User: The target is a tail fiber assembly protein from Salmonella enterica, possibly a single domain of it.

Target sequence: MSYHHGMPFDPQNTDVKETDQFGRKYATRYCTGTGQRDVFPSPIHATEAARIKAQEISVAVSQIVIVQTRLLTSPKDTELNKYLEDWRRYLLEMYDINPANAPQQVGLWPKKPTEV

Starting antibody Fv: VH: EVQLVESGGGLVQPGGSLRLSCAASGFTSSSAYMHWVRQSPGKGLEWVARIRLSYGDTRYADSVKGRFTISADTSKNTAYLQMNSLRAEDTAIYYCSRHESNSGPLLTYWGQGTLVTVSS VL: DIQMTQSPILLSASVGDRVTITCRASQDIDFKLAWYQQRTNGSPRLLIYSASYLASGVPSRFSGSRSGTDFTLTISSLQPEDIADYYCQQIDSEPWTFGAGTKVEIK

Modelled complex:
């Protein structure tokens, strides 16, 4: 993996997210042959990755309980049942991640569910 | 060292059934996902199904839901794809692939594929 | 489903040329895009993950980039062994869909 000549983050670029879903700042890279700027998820140390995993498991458990409670009054709500399924999937996916093995891939970790 | 080998492909008539196998070797972790991905001249690469080895939960593409079933026997390090009610559009090379639980569905390991032909 | 529109379908270039393949997602997929190479009679091989990270063992002449929902795979100097089909895949949400592919050949 090659990281060359990062440019400072430009807050006026609407295609560049300032942070990822875990609050980590994106990194930048220029291709020296083209001058084209890339924005991508930052590399991460294994200890920070482990902390994010633990945080996200806790978030998922809380959301599952909350959505299950909401379903008590709307048990056939198809959108809410999909939302519950999404959080359960997120929890299992996060639980199986070993952050020590591939900390650079934290940008590929499961996407937090959003309610439709 | 690590290897995925598909088998079970062949010629079958529309409406018929086949069971594909994917034998895995050289892997040291049981917390991975096994996928089936198919490739045809008309549609290119198409994700078909996956199973999480640790919990057995499955997902399917809409085009195969209700007709295909993915399963695994972790004691044999083998995943399966049971294909029922086969149609001509299911004709493809079927690859199995594996990704580790520590990342998104990056299909890092691929077998060599097994051909399924659905034709009268 | 997220559609991945890949172009061109066919790319003819000379050894040493800079080659660019593009893929457009039908909605925001963040950086969750992978690129694969498939040589004749071969299985797909992962080249790029997270839109711009090279997979292990991939030559540095390959690079990936993102601008919004547009993704680019670049080969800075085409080599004869780069003759292959190239596919993008979004890995943001199920079903994890692929682009239609780009065949790269030498003039």
């Amino acid at each position: 993996m090659s990281y060359h000549h990062g440019m400072p983050f430009d807050p006026q670029n609407t295609d560049v997210k300032e942070t990822d879903q875990f609050g980590r700042k994106y990194a930048t890279r220029y291709c020296t042959g083209t001058g084209q700027r890339d924005v991508f998820p930052s590399p991460i140390h294994a200890t920070e990755a482990a902390r994010i995993k633990a945080q996200e498991i806790s978030v998922a458990v809380s959301q599952i309980v909350i959505v299950q409670t909401r379903l008590l009054t709307s048990p056939k709500d198809t959108e809410l049942n999909k939302y519950l399924e999404d959080w359960r999937r997120y929890l299992l996916e996060m639980y199986d991640i070993n952050p020590a093995n591939a900390p650079q891939q934290v940008g590929l970790w499961p996407k937090k569910p959003t309610e439709v | 060292e690590v290897q995925l080998v598909e088998s079970g492909g062949g010629l079958v008539q529309p409406g018929g059934s086949l069971r594909l196998s994917c034998a895995a070797s050289g892997f040291t972790s049981s917390s991975a996902y096994m996928h089936w991905v198919r490739q045809s001249p008309g549609k290119g690469l198409e994700w078909v199904a996956r199973i999480r080895l640790s919990y057995g939960d499955t997902r399917y593409a809409d085009s195969v839901k209700g007709r295909f079933t993915i399963s695994a026997d972790t004691s044999k390090n083998t995943a399966y794809l049971q294909m029922n009610s086969l149609r001509a559009e299911d004709t493809a090379i079927y690859y199995c692939s594996r990704h580790e639980s520590n990342s998104g569905p990056l299909l890092t390991y691929w077998g060599q594929g097994t051909l399924v032909t659905v034709s009268s | 489903d997220i559609q991945m529109t890949q172009s061109p379908i066919l790319l003819s270039a000379s050894v040493g040329d800079r080659v660019t393949i593009t893929c457009r997602a039908s909605q925001d997929i963040d950086f969750k895009l992978a690129w694969y190479q498939q040589r004749t009679n071969g299985s797909p091989r992962l080249l790029i993950y997270s839109a711009s990270y090279l997979a292990s063992g991939v030559p540095s002449r390959f690079s990936g980039s993102r601008s919004g929902t547009d993704f680019t795979l670049t080969i800075s100097s085409l080599q004869p062994e780069d003759i292959a089909d190239y596919y993008c895949q979004q890995i943001d949400s199920e079903p994890w869909t692929f682009g239609a592919g780009t065949k790269v050949e030498i003039k």

Where does the antibody sit?

Advisor: Its heavy chain meets a helical stretch around target Leu92 and Asp96, its light chain reaches target Tyr26, Phe40 and Lys111, and both touch target Leu108. Numbering runs sequentially along each chain. All structures and outcomes here are computed predictions, not assay measurements.

User: Does heavy-chain Y55M enhance binding?

Advisor: No, predicted binding is essentially unaltered. Methionine rests against target Leu92 as the CDR-H2 tyrosine does, suggesting that either can supply this nonpolar contact. Tyr55 stays.

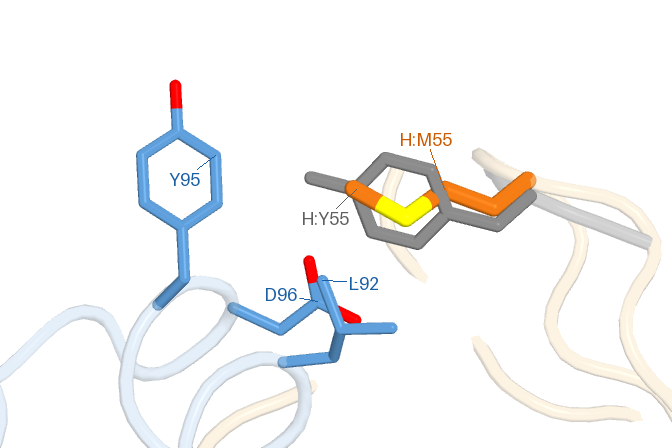
Heavy-chain Y55M near target Leu92, Tyr95 and Asp96, with the old side chain gray, the new one orange and target residues blue. Dashes in these pictures mark polar contacts in a single prediction; the text counts only contacts that most of the models share.

User: Is the heavy-chain L106N candidate a stronger or weaker binder than the best design so far?

Advisor: A weaker one, by prediction. This CDR-H3 leucine lies against target Leu108, and polar asparagine is probably a poor partner for that greasy side chain. The candidate's placement is too uncertain to describe new contacts. Leu106 stays.

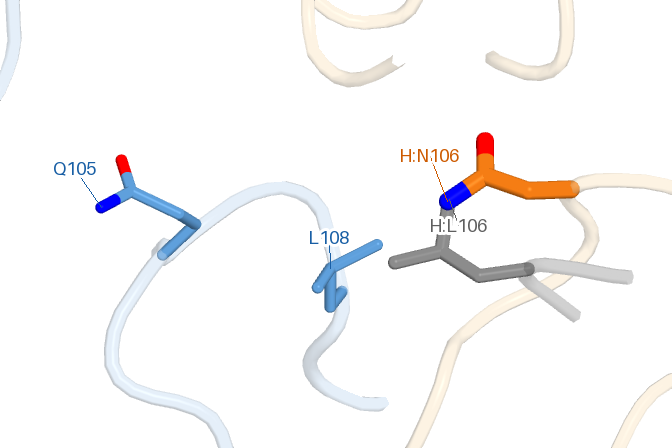
Heavy-chain L106N with target Gln105 and Leu108.

User: Is light-chain L54H expected to raise or lower affinity?

Advisor: It is expected to do neither. Neither leucine nor histidine at this CDR-L2 position keeps in contact with the target, and the change is dropped.

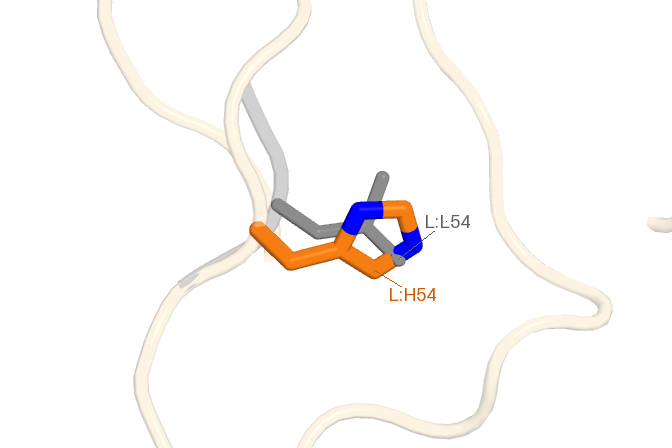
Light-chain L54H, with no target residue close enough to draw.

User: Is it correct that heavy-chain S103G outperforms the best design so far?

Advisor: Yes, it is predicted to bind better and is carried forward. In CDR-H3, serine only grazes target Gln105 and Leu108, and glycine only grazes Leu108 and Trp109. These faint contacts do not explain the gain.

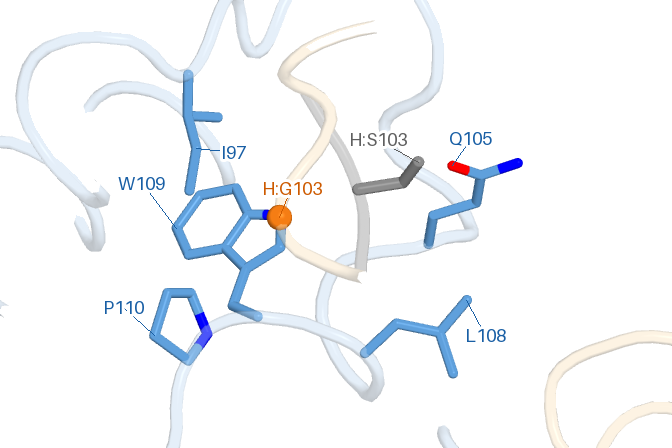
Heavy-chain S103G with target Ile97, Gln105, Leu108, Trp109 and Pro110.

User: With heavy-chain R52L, does the antibody hold on as well as before?

Advisor: Yes, and even better in the prediction, so the change is kept. The CDR-H2 arginine hardly reaches target Leu92, Glu93 and Asp96, whereas leucine settles against all three. Heavy-chain Asp57 also gains a salt bridge to target Arg89. Close packing seems to matter more here than a positive charge near the acids.

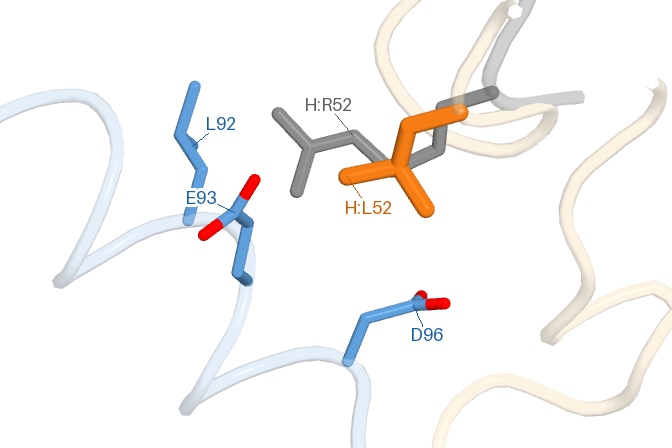
Heavy-chain R52L with target Leu92, Glu93 and Asp96.

User: Are heavy-chain D57Y and S101I favorable together?

Advisor: Yes, the pair is predicted to be favorable, and both are kept. Asp57 pairs with target Arg89 but sits near the like-charged Glu93. Tyrosine gives up that salt bridge and lies along target Glu85, Arg88, Arg89 and Leu92. In CDR-H3, Ser101 hydrogen-bonds to target Asp96 and touches Ile97, while isoleucine packs against Glu93 and Ile97.

The antibody also shifts, and heavy-chain Ser31 replaces Ser54 as a hydrogen-bond partner of target Asp96. Broader packing may explain the gain, but neither change can take the credit alone.

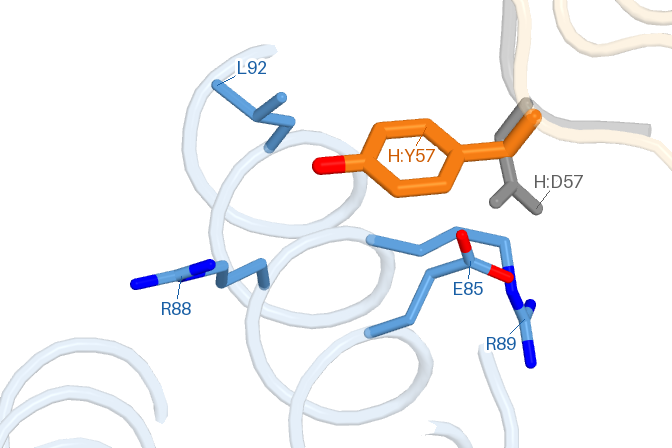
Heavy-chain D57Y with target Glu85, Arg88, Arg89 and Leu92, the old binder overlaid on the new pose.

User: Is binding enhanced by light-chain S52G?

Advisor: No, computed binding is about the same. This CDR-L2 serine merely brushes target Met7 and Pro8, and glycine makes no lasting contact, so there seems little to lose. Serine stays.

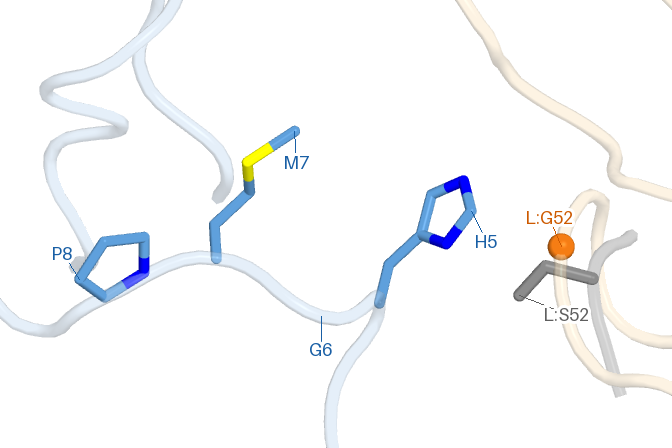
Light-chain S52G with target His5, Gly6, Met7 and Pro8.

User: Do heavy-chain L52Y and P105R make a stronger binder or a weaker one?

Advisor: A stronger one in the model, and both are carried forward. In the shifted pose, Leu52 only skims target Arg89 and Glu93. Tyrosine packs against both and against Leu92, and hydrogen-bonds to Asp96 and the backbone of Leu92 and Glu93.

In CDR-H3, Pro105 touches target Leu108. Arginine extends that contact to Trp109 and Pro110 and adds a backbone-to-backbone hydrogen bond with Leu108, plausibly because it has the amide hydrogen that proline lacks. Either change, or both, could account for the gain.

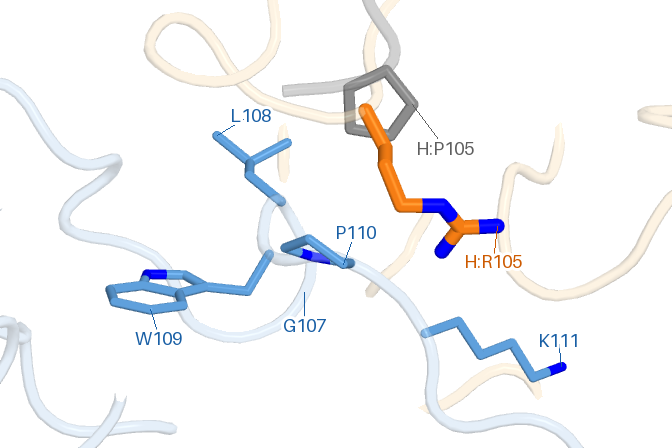
Heavy-chain P105R with target Gly107, Leu108, Trp109, Pro110 and Lys111.

User: Should heavy-chain G103H increase or reduce affinity?

Advisor: Neither is expected. Histidine, like glycine, scarcely meets target Pro103 and Leu108, so small size alone is unlikely to explain glycine's earlier advantage. Gly103 stays.

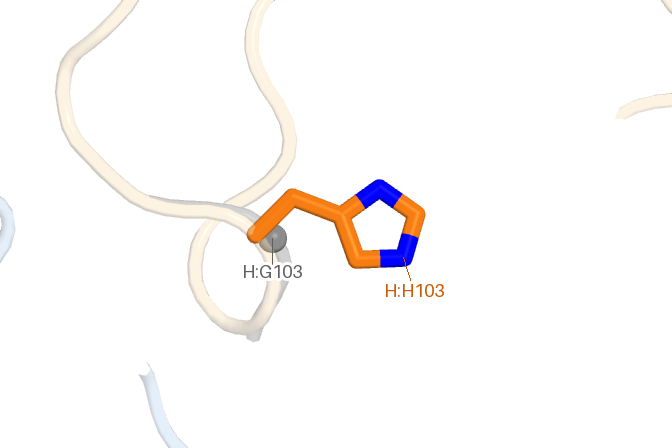
Heavy-chain G103H, with no target residue near enough to show.

User: Does the candidate with heavy-chain Y33V and Y55I outperform the best design so far?

Advisor: No, it is predicted to bind far worse. Tyr33 in CDR-H1 hydrogen-bonds to target Arg89 and Glu93, while valine loses touch with the target. Ile55 keeps the contact with target Leu92 but lacks the hydrogen bond Tyr55 now makes to Asp96. The pose shifts, and heavy-chain Ser31 loses Asp96 too.

Losing this polar network probably matters. Methionine's earlier tolerance at 55 hints at Tyr33, but that was a different background and the two changes are not separated. Both tyrosines stay.

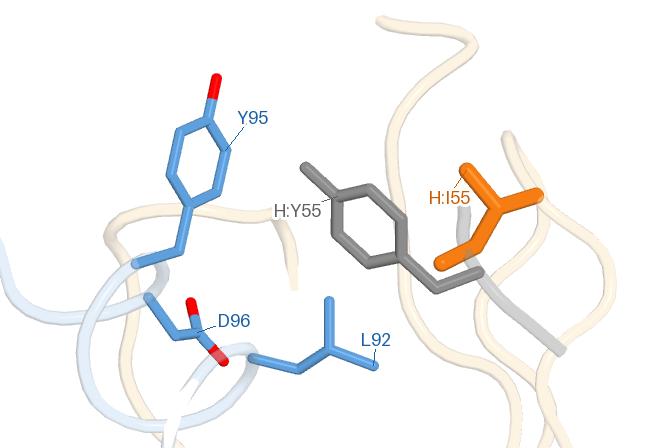
Heavy-chain Y55I with target Leu92, Tyr95 and Asp96.

User: Does the antibody keep its grip with heavy-chain N102D and L106V?

Advisor: No, it is predicted to hold on less well, and neither is kept. Asn102 in CDR-H3 hydrogen-bonds to the backbone of target Asp96 and Asn98 and packs against Ile97, Asn98 and Asn101. Aspartate keeps the Asn98 bond and adds one to Asn101, but loses Asp96 and Ile97, perhaps because its side chain cannot donate a hydrogen bond. Valine still touches target Leu108, though its shorter reach may also cost something.

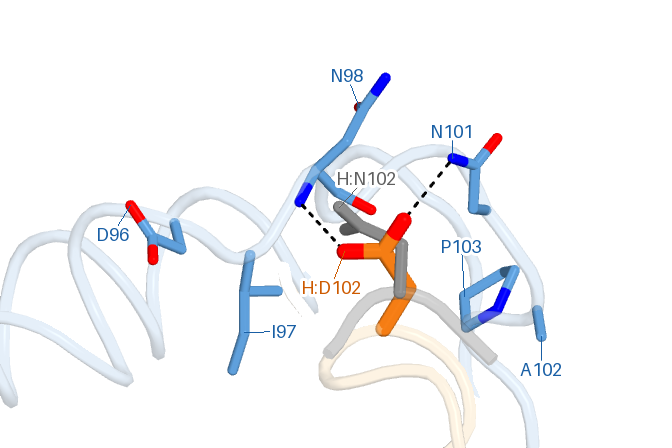
Heavy-chain N102D with target Asp96, Ile97, Asn98, Asn101, Ala102 and Pro103.

User: Is light-chain Y53F a favorable change?

Advisor: It is predicted to be neutral. Phenylalanine keeps this CDR-L2 tyrosine's packing against target Gln105 but loses the hydrogen bond, which appears dispensable. Tyr53 stays.

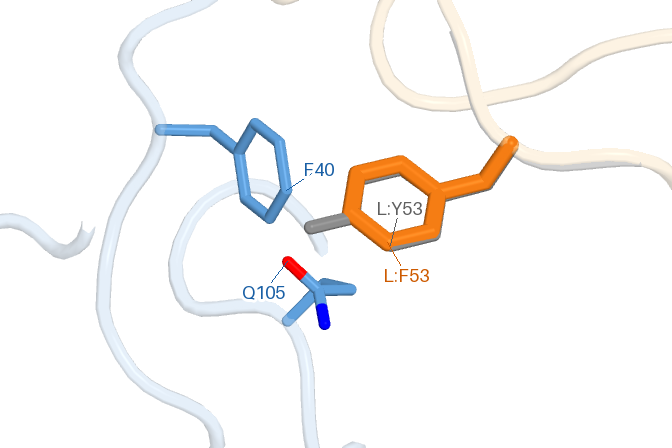
Light-chain Y53F with target Phe40 and Gln105, the old binder overlaid on the new pose.

User: Does heavy-chain I101D enhance binding?

Advisor: No, predicted binding is greatly diminished. Isoleucine nestles against target Glu93, Asp96 and Ile97, whereas aspartate makes no stable contact, probably because it loses nonpolar packing and is repelled by the two acids. The antibody shifts, and heavy-chain Tyr52 and Asn102 lose hydrogen bonds to the target backbone. Ile101 stays.

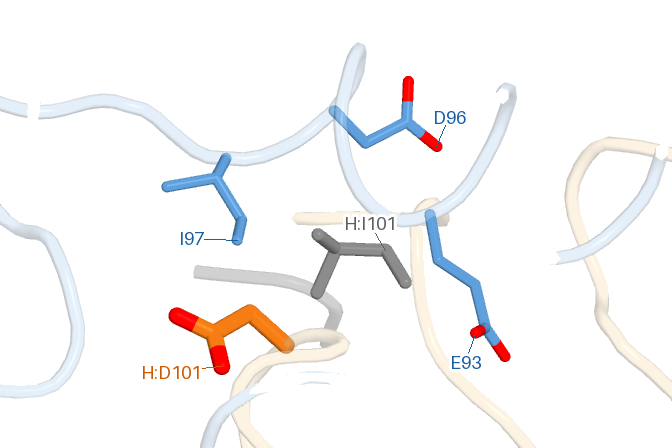
Heavy-chain I101D with target Glu93, Asp96 and Ile97.

User: Is the light-chain Y53T candidate stronger or weaker than the best design so far?

Advisor: Neither; it is modelled as equivalent and is not adopted. Threonine hydrogen-bonds to target Gln105 without the ring's packing, and light-chain Ser50 adds another bond there. Taken with phenylalanine, this suggests that neither ring nor hydroxyl is essential by itself.

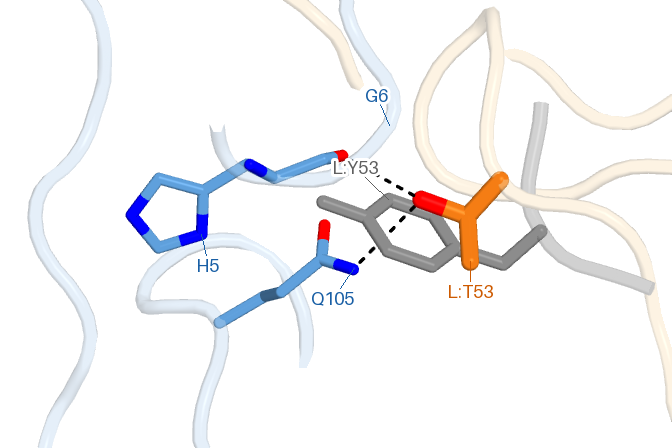
Light-chain Y53T with target His5, Gly6 and Gln105.

User: Which design is best overall?

Advisor: The one with heavy-chain R52Y, D57Y, S101I, S103G and P105R and the original light chain. It is predicted to bind far better than the start, with a confidently modelled interface.

Its sequence: VH: EVQLVESGGGLVQPGGSLRLSCAASGFTSSSAYMHWVRQSPGKGLEWVARIYLSYGYTRYADSVKGRFTISADTSKNTAYLQMNSLRAEDTAIYYCSRHEINGGRLLTYWGQGTLVTVSS VL: DIQMTQSPILLSASVGDRVTITCRASQDIDFKLAWYQQRTNGSPRLLIYSASYLASGVPSRFSGSRSGTDFTLTISSLQPEDIADYYCQQIDSEPWTFGAGTKVEIK

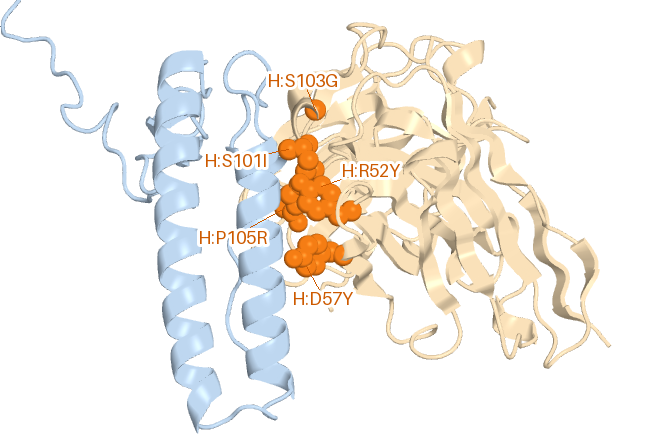
The whole final complex, target pale blue and binder pale orange, with side chains that differ from the start as orange spheres.

User: What does this target want from a binder?

Advisor: The predictions favor heavy-chain tyrosines at 33, 52, 55 and 57, which together pack along the target helix from Glu85 to Asp96 and hydrogen-bond to it. In CDR-H3, they favor nonpolar Ile101 against target Ile97, Asn102 bonding to the target backbone, glycine or histidine at 103, and Arg105 and Leu106 against target Leu108. Several of these preferences rest on paired changes.

Light-chain Phe31 against target Phe40 and Pro41, and Asp92 paired with target Lys111, support the modelled interface but are untested. Light-chain positions 52 to 54 tolerate the changes tried without gain.

The predictions argue against an acid at heavy-chain 101, polar asparagine at 106, combining Asp102 with Val106, and replacing Tyr33 and Tyr55 together with side chains that cannot hydrogen-bond.